The target is an NTF2-related export protein from Euthyneura, or possibly a single domain of it. The binding site runs along a helix near its N-terminus and extends onto neighboring strands and loops.

Target sequence: MLAEDIKAKSFQATIAAGEFSKLYFETFDKRRQAIIKMYQEKATLVWNGHYVSGADEIMKFFDKLPQSEYTVEGMDTQPILADTVSKGINSIIVTVFGKVKFKESEKKVPESKVFAQTFILSAHDNKWKIDSDNMRFMD

The starting design is a three-helix minibinder of 67 residues: SDPNAVLFQIGQNFPSGDSYADRLRALIAKLERFLESIKDKSGPDYESARARAENVLRQAREELAAV

Here is the predicted structure of the unmutated complex.
């Protein structure tokens, strides 16, 4: 892979991940119904070890979660550079960590939970979508 | 449509084989078109998207100048 290609993919990954993180967590917190649009049809989710397959099933799972308030505290990204499997598809890994509150009751003050979440994003038909999502509470 | 979603999708146009400079020029052109398309829009979502797009545009121009 040419050095210029690596630089381009790395710059693109940095820009895409920053904009992705902003859009994703705002959508999840404030416009949960629209989150399905960010997932590839056959995307997978692992949520605290529980496997969910397909965008429709992921949306059903998220619909059951209480209202959330995410605070992103850090993010790392890198492009997937394995050309032998890329088939011309640009993919990046985005790792996010921070805190989340789930508002389960009006009578309880929700506690912050530390989370870590890893996404694989791929550009399908010139649109970035989530292929894989792995989320876990750390505490 | 949501301007933040449009901005997210703009960064996808780095086809294989193009020079780094050509890819940066393509990104810059897309950001410029996006900013033009929202120049007369108002509200917190558009103000946020405009500021973020301007920041990305600045970074891309600096990167291109260094090539």
């Amino acid at each position: 892979m040419l050095a210029e290609d690596i630089k381009a993919k790395s710059f693109q990954a940095t820009i895409a991940a920053g904009e992705f993180s902003k859009l994703y967590f705002e959508t999840f917190d404030k416009r949960r119904q629209a989150i399905i649009k960010m997932y590839q049809e056959k995307a997978t989710l692992v949520w605290n070890g529980h496997y969910v397959s397909g965008a429709d099933e992921i949306m059903k799972f998220f619909d059951k979660l209480p209202q959330s308030e995410y605070t992103v505290e850090g993010m790392d990204t890198q492009p997937i550079l394995a050309d032998t499997v890329s088939k011309g598809i640009n993919s990046i890994i985005v790792t996010v960590f921070g805190k989340v509150k789930f508002k389960e009751s009006e009578k309880k003050v929700p506690e912050s939970k530390v989370f870590a979440q890893t996404f694989i994003l791929s550009a399908h038909d010139n649109k970035w979508k989530i292929d894989s999502d792995n989320m876990r509470f750390m505490d | 449509s949501d301007p933040n979603a449009v901005l997210f999708q703009i960064g996808q146009n780095f086809p294989s084989g193009d020079s780094y400079a050509d890819r940066l020029r393509a990104l810059i052109a897309k950001l410029e078109r996006f900013l033009e398309s929202i120049k007369d829009k108002s509200g917190p979502d558009y103000e946020s998207a405009r500021a973020r797009a301007e920041n990305v545009l600045r970074q891309a121009r600096e990167e291109l100048a260094a090539v």

All structures and effects on binding described here are computed, and none has been tested experimentally.

The target helix offers nonpolar surface at A8, F11 and I15, among polar residues such as D5, Q12 and E19, with N126, K127 and W128 nearby. Each variant alters one binder residue of the baseline, meaning the best design so far.

## Variant 1: F14K

The F14K change is predicted to compromise affinity for the target. F14, in the loop after binder helix 1, rests against target A8 and Q12. With lysine there, no reliable bound arrangement emerges. A flexible, charged chain is probably a poor substitute for the ring's flat, nonpolar face. F14 stays.

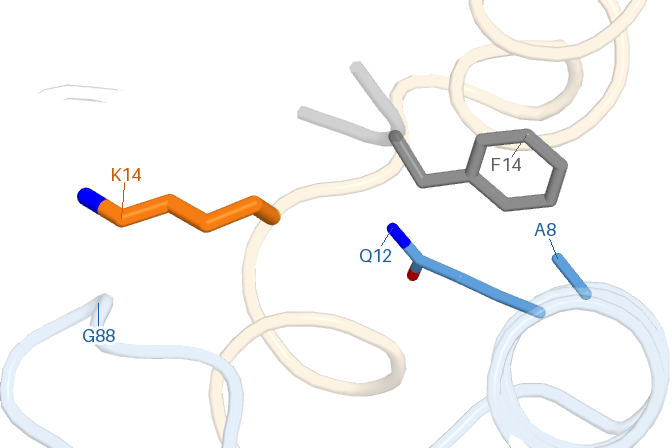
F14K laid onto the baseline pose near target A8, Q12 and G88, with the old side chain gray, the new one orange and target residues blue. Throughout, dashed lines are the polar contacts of just the one model drawn; only those that persist from model to model count as bonds in the text.

## Variant 2: Q12L

Predicted affinity for the Q12L variant stays about the same. In helix 1, binder Q12 lies against target N126, K127 and W128 and hydrogen-bonds to the K127 backbone. Leucine instead meets target A16 and W128, while its backbone bonds to target Q12 and W128. Binder N13 gains hydrogen bonds, but binder F8 and L27 lose some packing. Gains and losses may cancel, and the change is not kept.

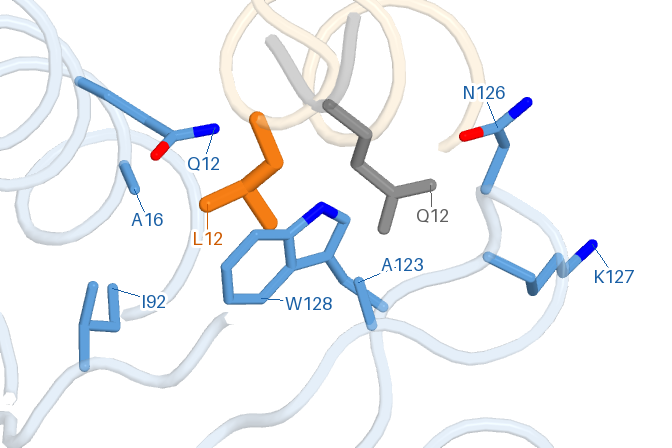
Q12L among target Q12, A16, N126, K127 and W128.

## Variant 3: A5L

Built from the baseline, the A5L variant is modeled as neither stronger nor weaker. Alanine and leucine alike only graze target L23 from helix 1, so the extra bulk apparently finds little to cover. A5 is retained.

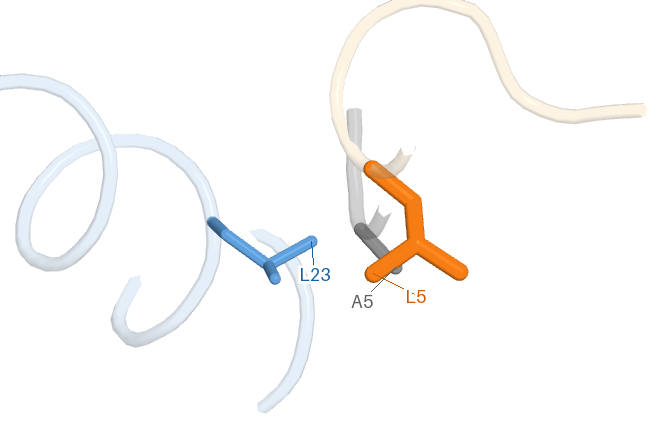
A5L beside target L23.

## Variant 4: Y20N

Once Y20N is made, the computed interaction is undermined. Y20 in binder helix 2 spans target E4, K7, A8 and F11, whereas the asparagine variant cannot be placed with confidence. A short amide presumably cannot cover the same surface, and tyrosine remains.

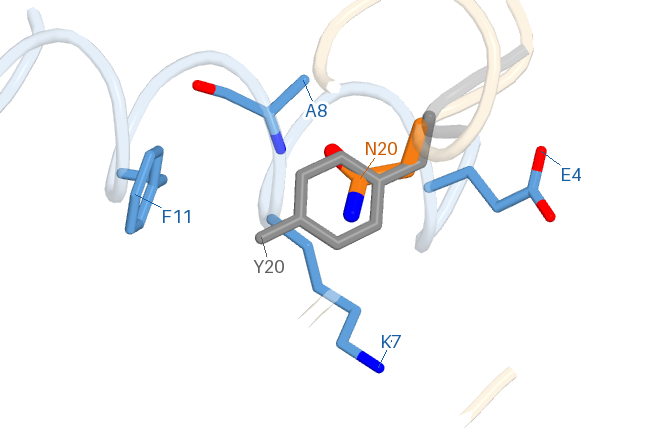
Y20N laid onto the baseline pose, with target E4, K7, A8 and F11.

## Variant 5: L7R

The L7R variant's predicted affinity is lower than the baseline's. L7 in binder helix 1 packs against target E19. Arginine might seem a natural partner for that acid, yet the variant's binding position is uncertain, leaving no contacts to explain the loss. L7 stays.

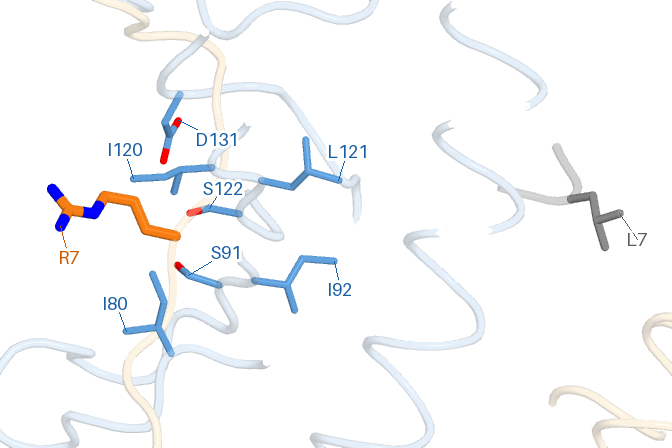
L7R laid onto the baseline pose, with target residues including I80, I92, L121 and D131.

## Variant 6: L27F

The L27F change is predicted to boost affinity. Both side chains reach target F11 from helix 2, but phenylalanine offers a broader, aromatic surface that may fit this ring better. Elsewhere, binder F14 gains contact with target F11, binder Q59 meets target I15, and the backbone of binder Q12 bonds to target Q12. This variant becomes the baseline.

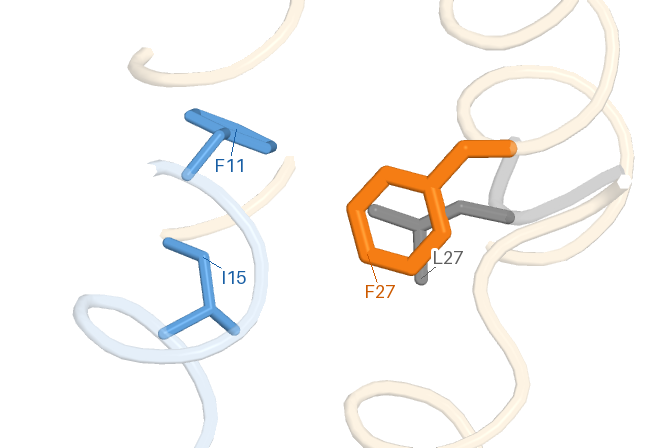
L27F with target F11 and I15.

## Variant 7: F8I

Predicted affinity for the F8I variant goes down. F8 in binder helix 1 nestles among target A16, E19, F20, L23 and W128, a largely hydrophobic patch. Isoleucine contacts only target K127, suggesting that hydrophobicity alone cannot replace the ring. F8 is retained.

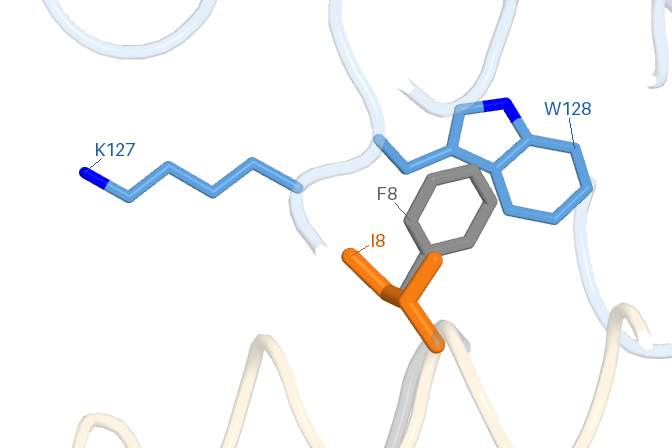
F8I near target K127 and W128, with the baseline binder laid onto the variant's pose.

## Variant 8: F8L

Made from the same baseline, the F8L variant is expected to be the weaker binder. Leucine keeps the contacts with target E19 and F20 but gives up A16, L23 and W128. Like isoleucine, it probably lacks the ring's reach and breadth. The baseline is unchanged.

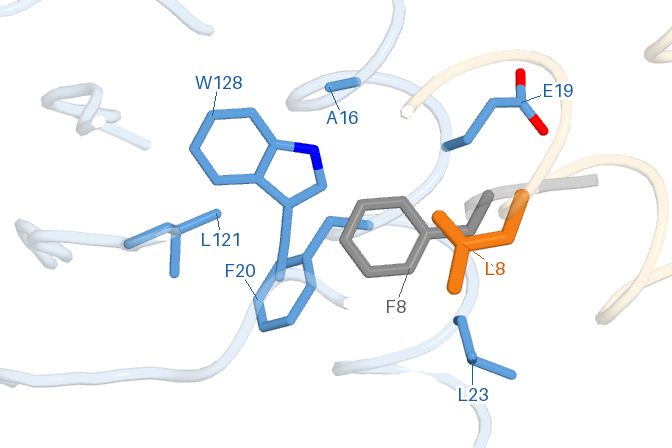
F8L among target A16, E19, F20, L23 and W128.

## Variant 9: Q59L

Once Q59L is made, the modeled interaction is strengthened. Position 59 in binder helix 3 touches target I15 before and after, and leucine plausibly suits that hydrocarbon better than an amide does. Helix 1 contacts also shift: binder A5 reaches target N126, and binder F8 trades target E19, F20 and L23 for A123 and N126. Q59L joins L27F in the baseline.

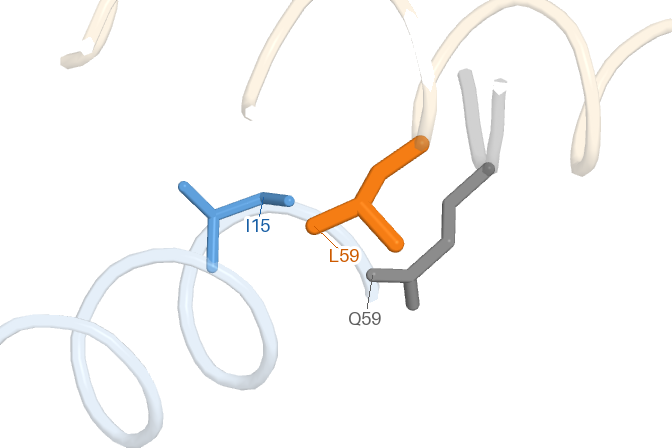
Q59L beside target I15.

## Variant 10: S19Y

Compared with the baseline's, the S19Y variant's computed affinity is far lower. S19, in the loop before binder helix 2, only brushes target E4. With tyrosine, no dependable complex is found. The ring may crowd the site, or serine may help start the helix, but so faint a contact cannot settle the cause. S19 stays.

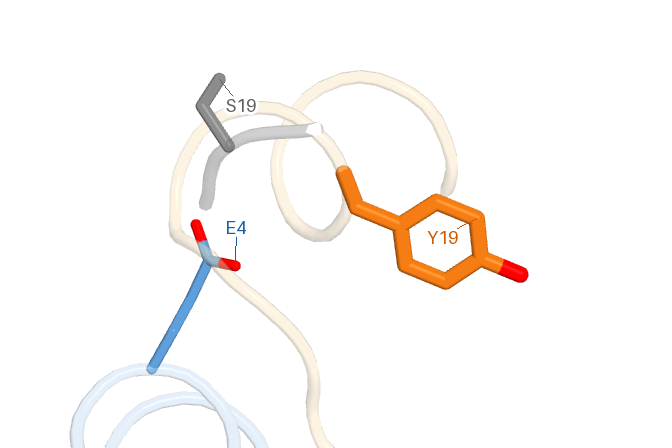
S19Y laid onto the baseline pose near target E4.

## Variant 11: Q9E

The Q9E change is expected to compromise affinity. Q9 in binder helix 1 hydrogen-bonds to target N126, which glutamate scarcely reaches. Although similar in size, glutamate is charged and lacks glutamine's hydrogen-bond donor, which may account for the loss. Glutamine is kept.

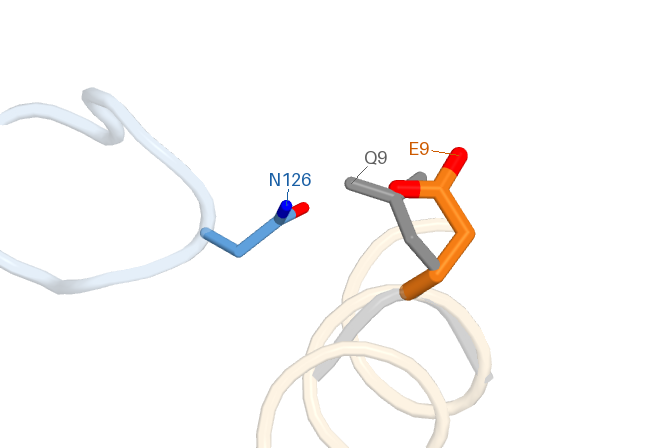
Q9E beside target N126.

## Variant 12: A5H

Predicted affinity for the A5H variant goes down. Histidine preserves alanine's packing against target N126 and even adds a hydrogen bond to it, so the contacts do not explain the result. Perhaps the bond fails to repay the cost of stripping water from a polar ring. A5 remains.

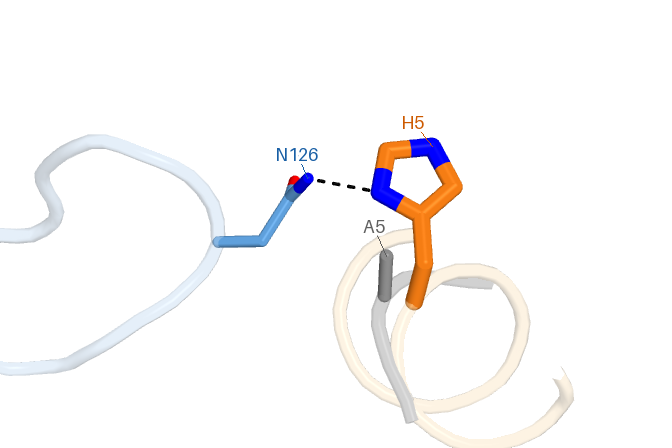
A5H beside target N126.

## Variant 13: Q12V

The Q12V variant is modeled as a far weaker binder than its baseline. Binder Q12 now rests on target W128. Valine touches target A16 and W128 and makes backbone hydrogen bonds to target Q12 and W128, just as leucine did without penalty in an earlier baseline.

The cause may therefore lie in valine's branching near the backbone, which suits helices poorly, or in shifts elsewhere. Binder A5 and F8 lose target N126, and F8 also loses A123. New contacts with target E19 and R31 apparently do not compensate. Binder Q12 stays.

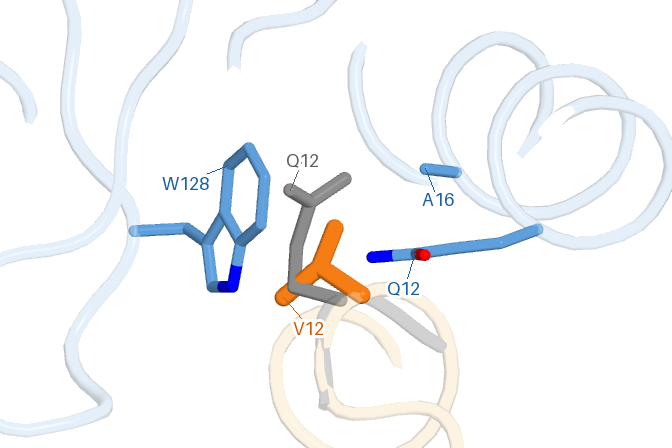
Q12V near target Q12, A16 and W128, with the baseline binder laid onto the variant's pose.

## Variant 14: G11Q

Once G11Q is made, the predicted interaction is strengthened. G11 in binder helix 1 offers only a backbone hydrogen bond to target Q12. Glutamine keeps it and adds a side-chain bond to target E19, while binder Q12 gains one to the backbone of target I89. These bonds probably help, and replacing glycine may also steady the helix. G11Q is carried forward.

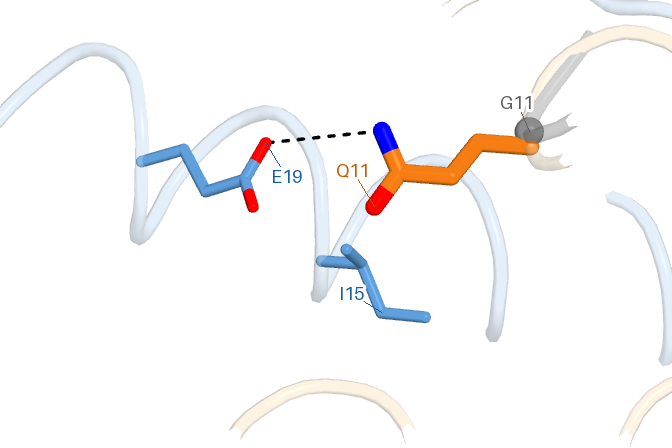
G11Q with target I15 and E19.

## Variant 15: V56L

The V56L variant's computed affinity is about the same as the baseline's. Either side chain packs against target I15 from helix 3, and the longer leucine finds no additional partner. V56 is retained.

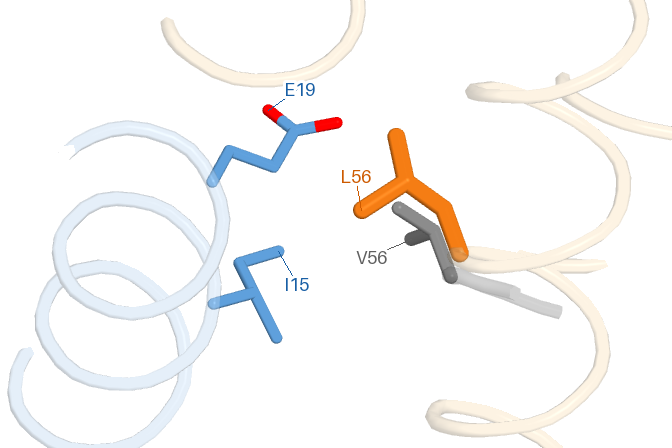
V56L with target I15 and E19.

## Variant 16: F8A

The F8A change is predicted to compromise affinity severely. In this baseline, binder F8 lies against target N126, K127 and W128. The alanine variant has no well-defined place on the target, likely because a methyl group leaves most of that surface uncovered. F8 stays.

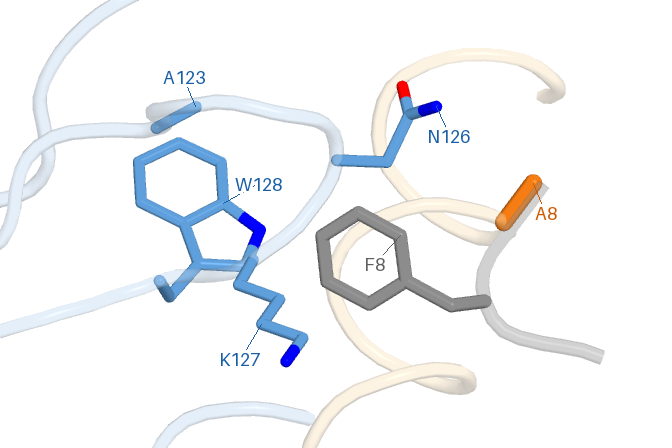
F8A with target A123, N126, K127 and W128.

## What the target wants

The best design combines L27F, Q59L and G11Q and is predicted to bind far better than the start, through a confidently modeled interface.

Final sequence: SDPNAVLFQIQQNFPSGDSYADRLRAFIAKLERFLESIKDKSGPDYESARARAENVLRLAREELAAV

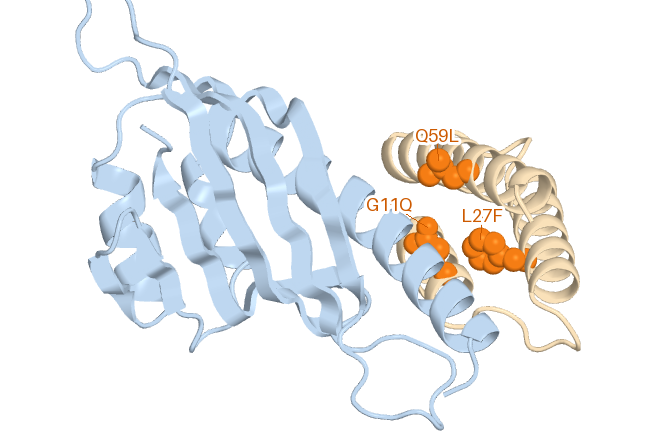
The final complex, with the target pale blue, the binder pale orange and the side chains of binder Q11, F27 and L59 as orange spheres.

The predictions favor aromatic and nonpolar cover along the target helix. Binder F14 and Y20 flank target A8, and binder F14, L24 and F27 gather around target F11. Near target I15, leucine is preferred to glutamine at binder position 59, while valine and leucine serve about equally at 56. Beside target W128, binder position 8 favors phenylalanine over every smaller side chain tried.

Among polar contacts, the models favor glutamine at binder positions 9 and 11, bonding to target N126 and E19 respectively. Binder Q12 bonds to the target backbone, though leucine is tolerated there in the starting design. Salt bridges from binder R23 to target D5 and binder R52 to target E19 appear in both the starting and final designs, but no variant tests them.

The predictions argue against replacing the rings at binder positions 8, 14 and 20 with small or polar side chains. They also disfavor histidine at 5, arginine at 7, glutamate at 9 and, especially, valine at 12 and tyrosine at 19.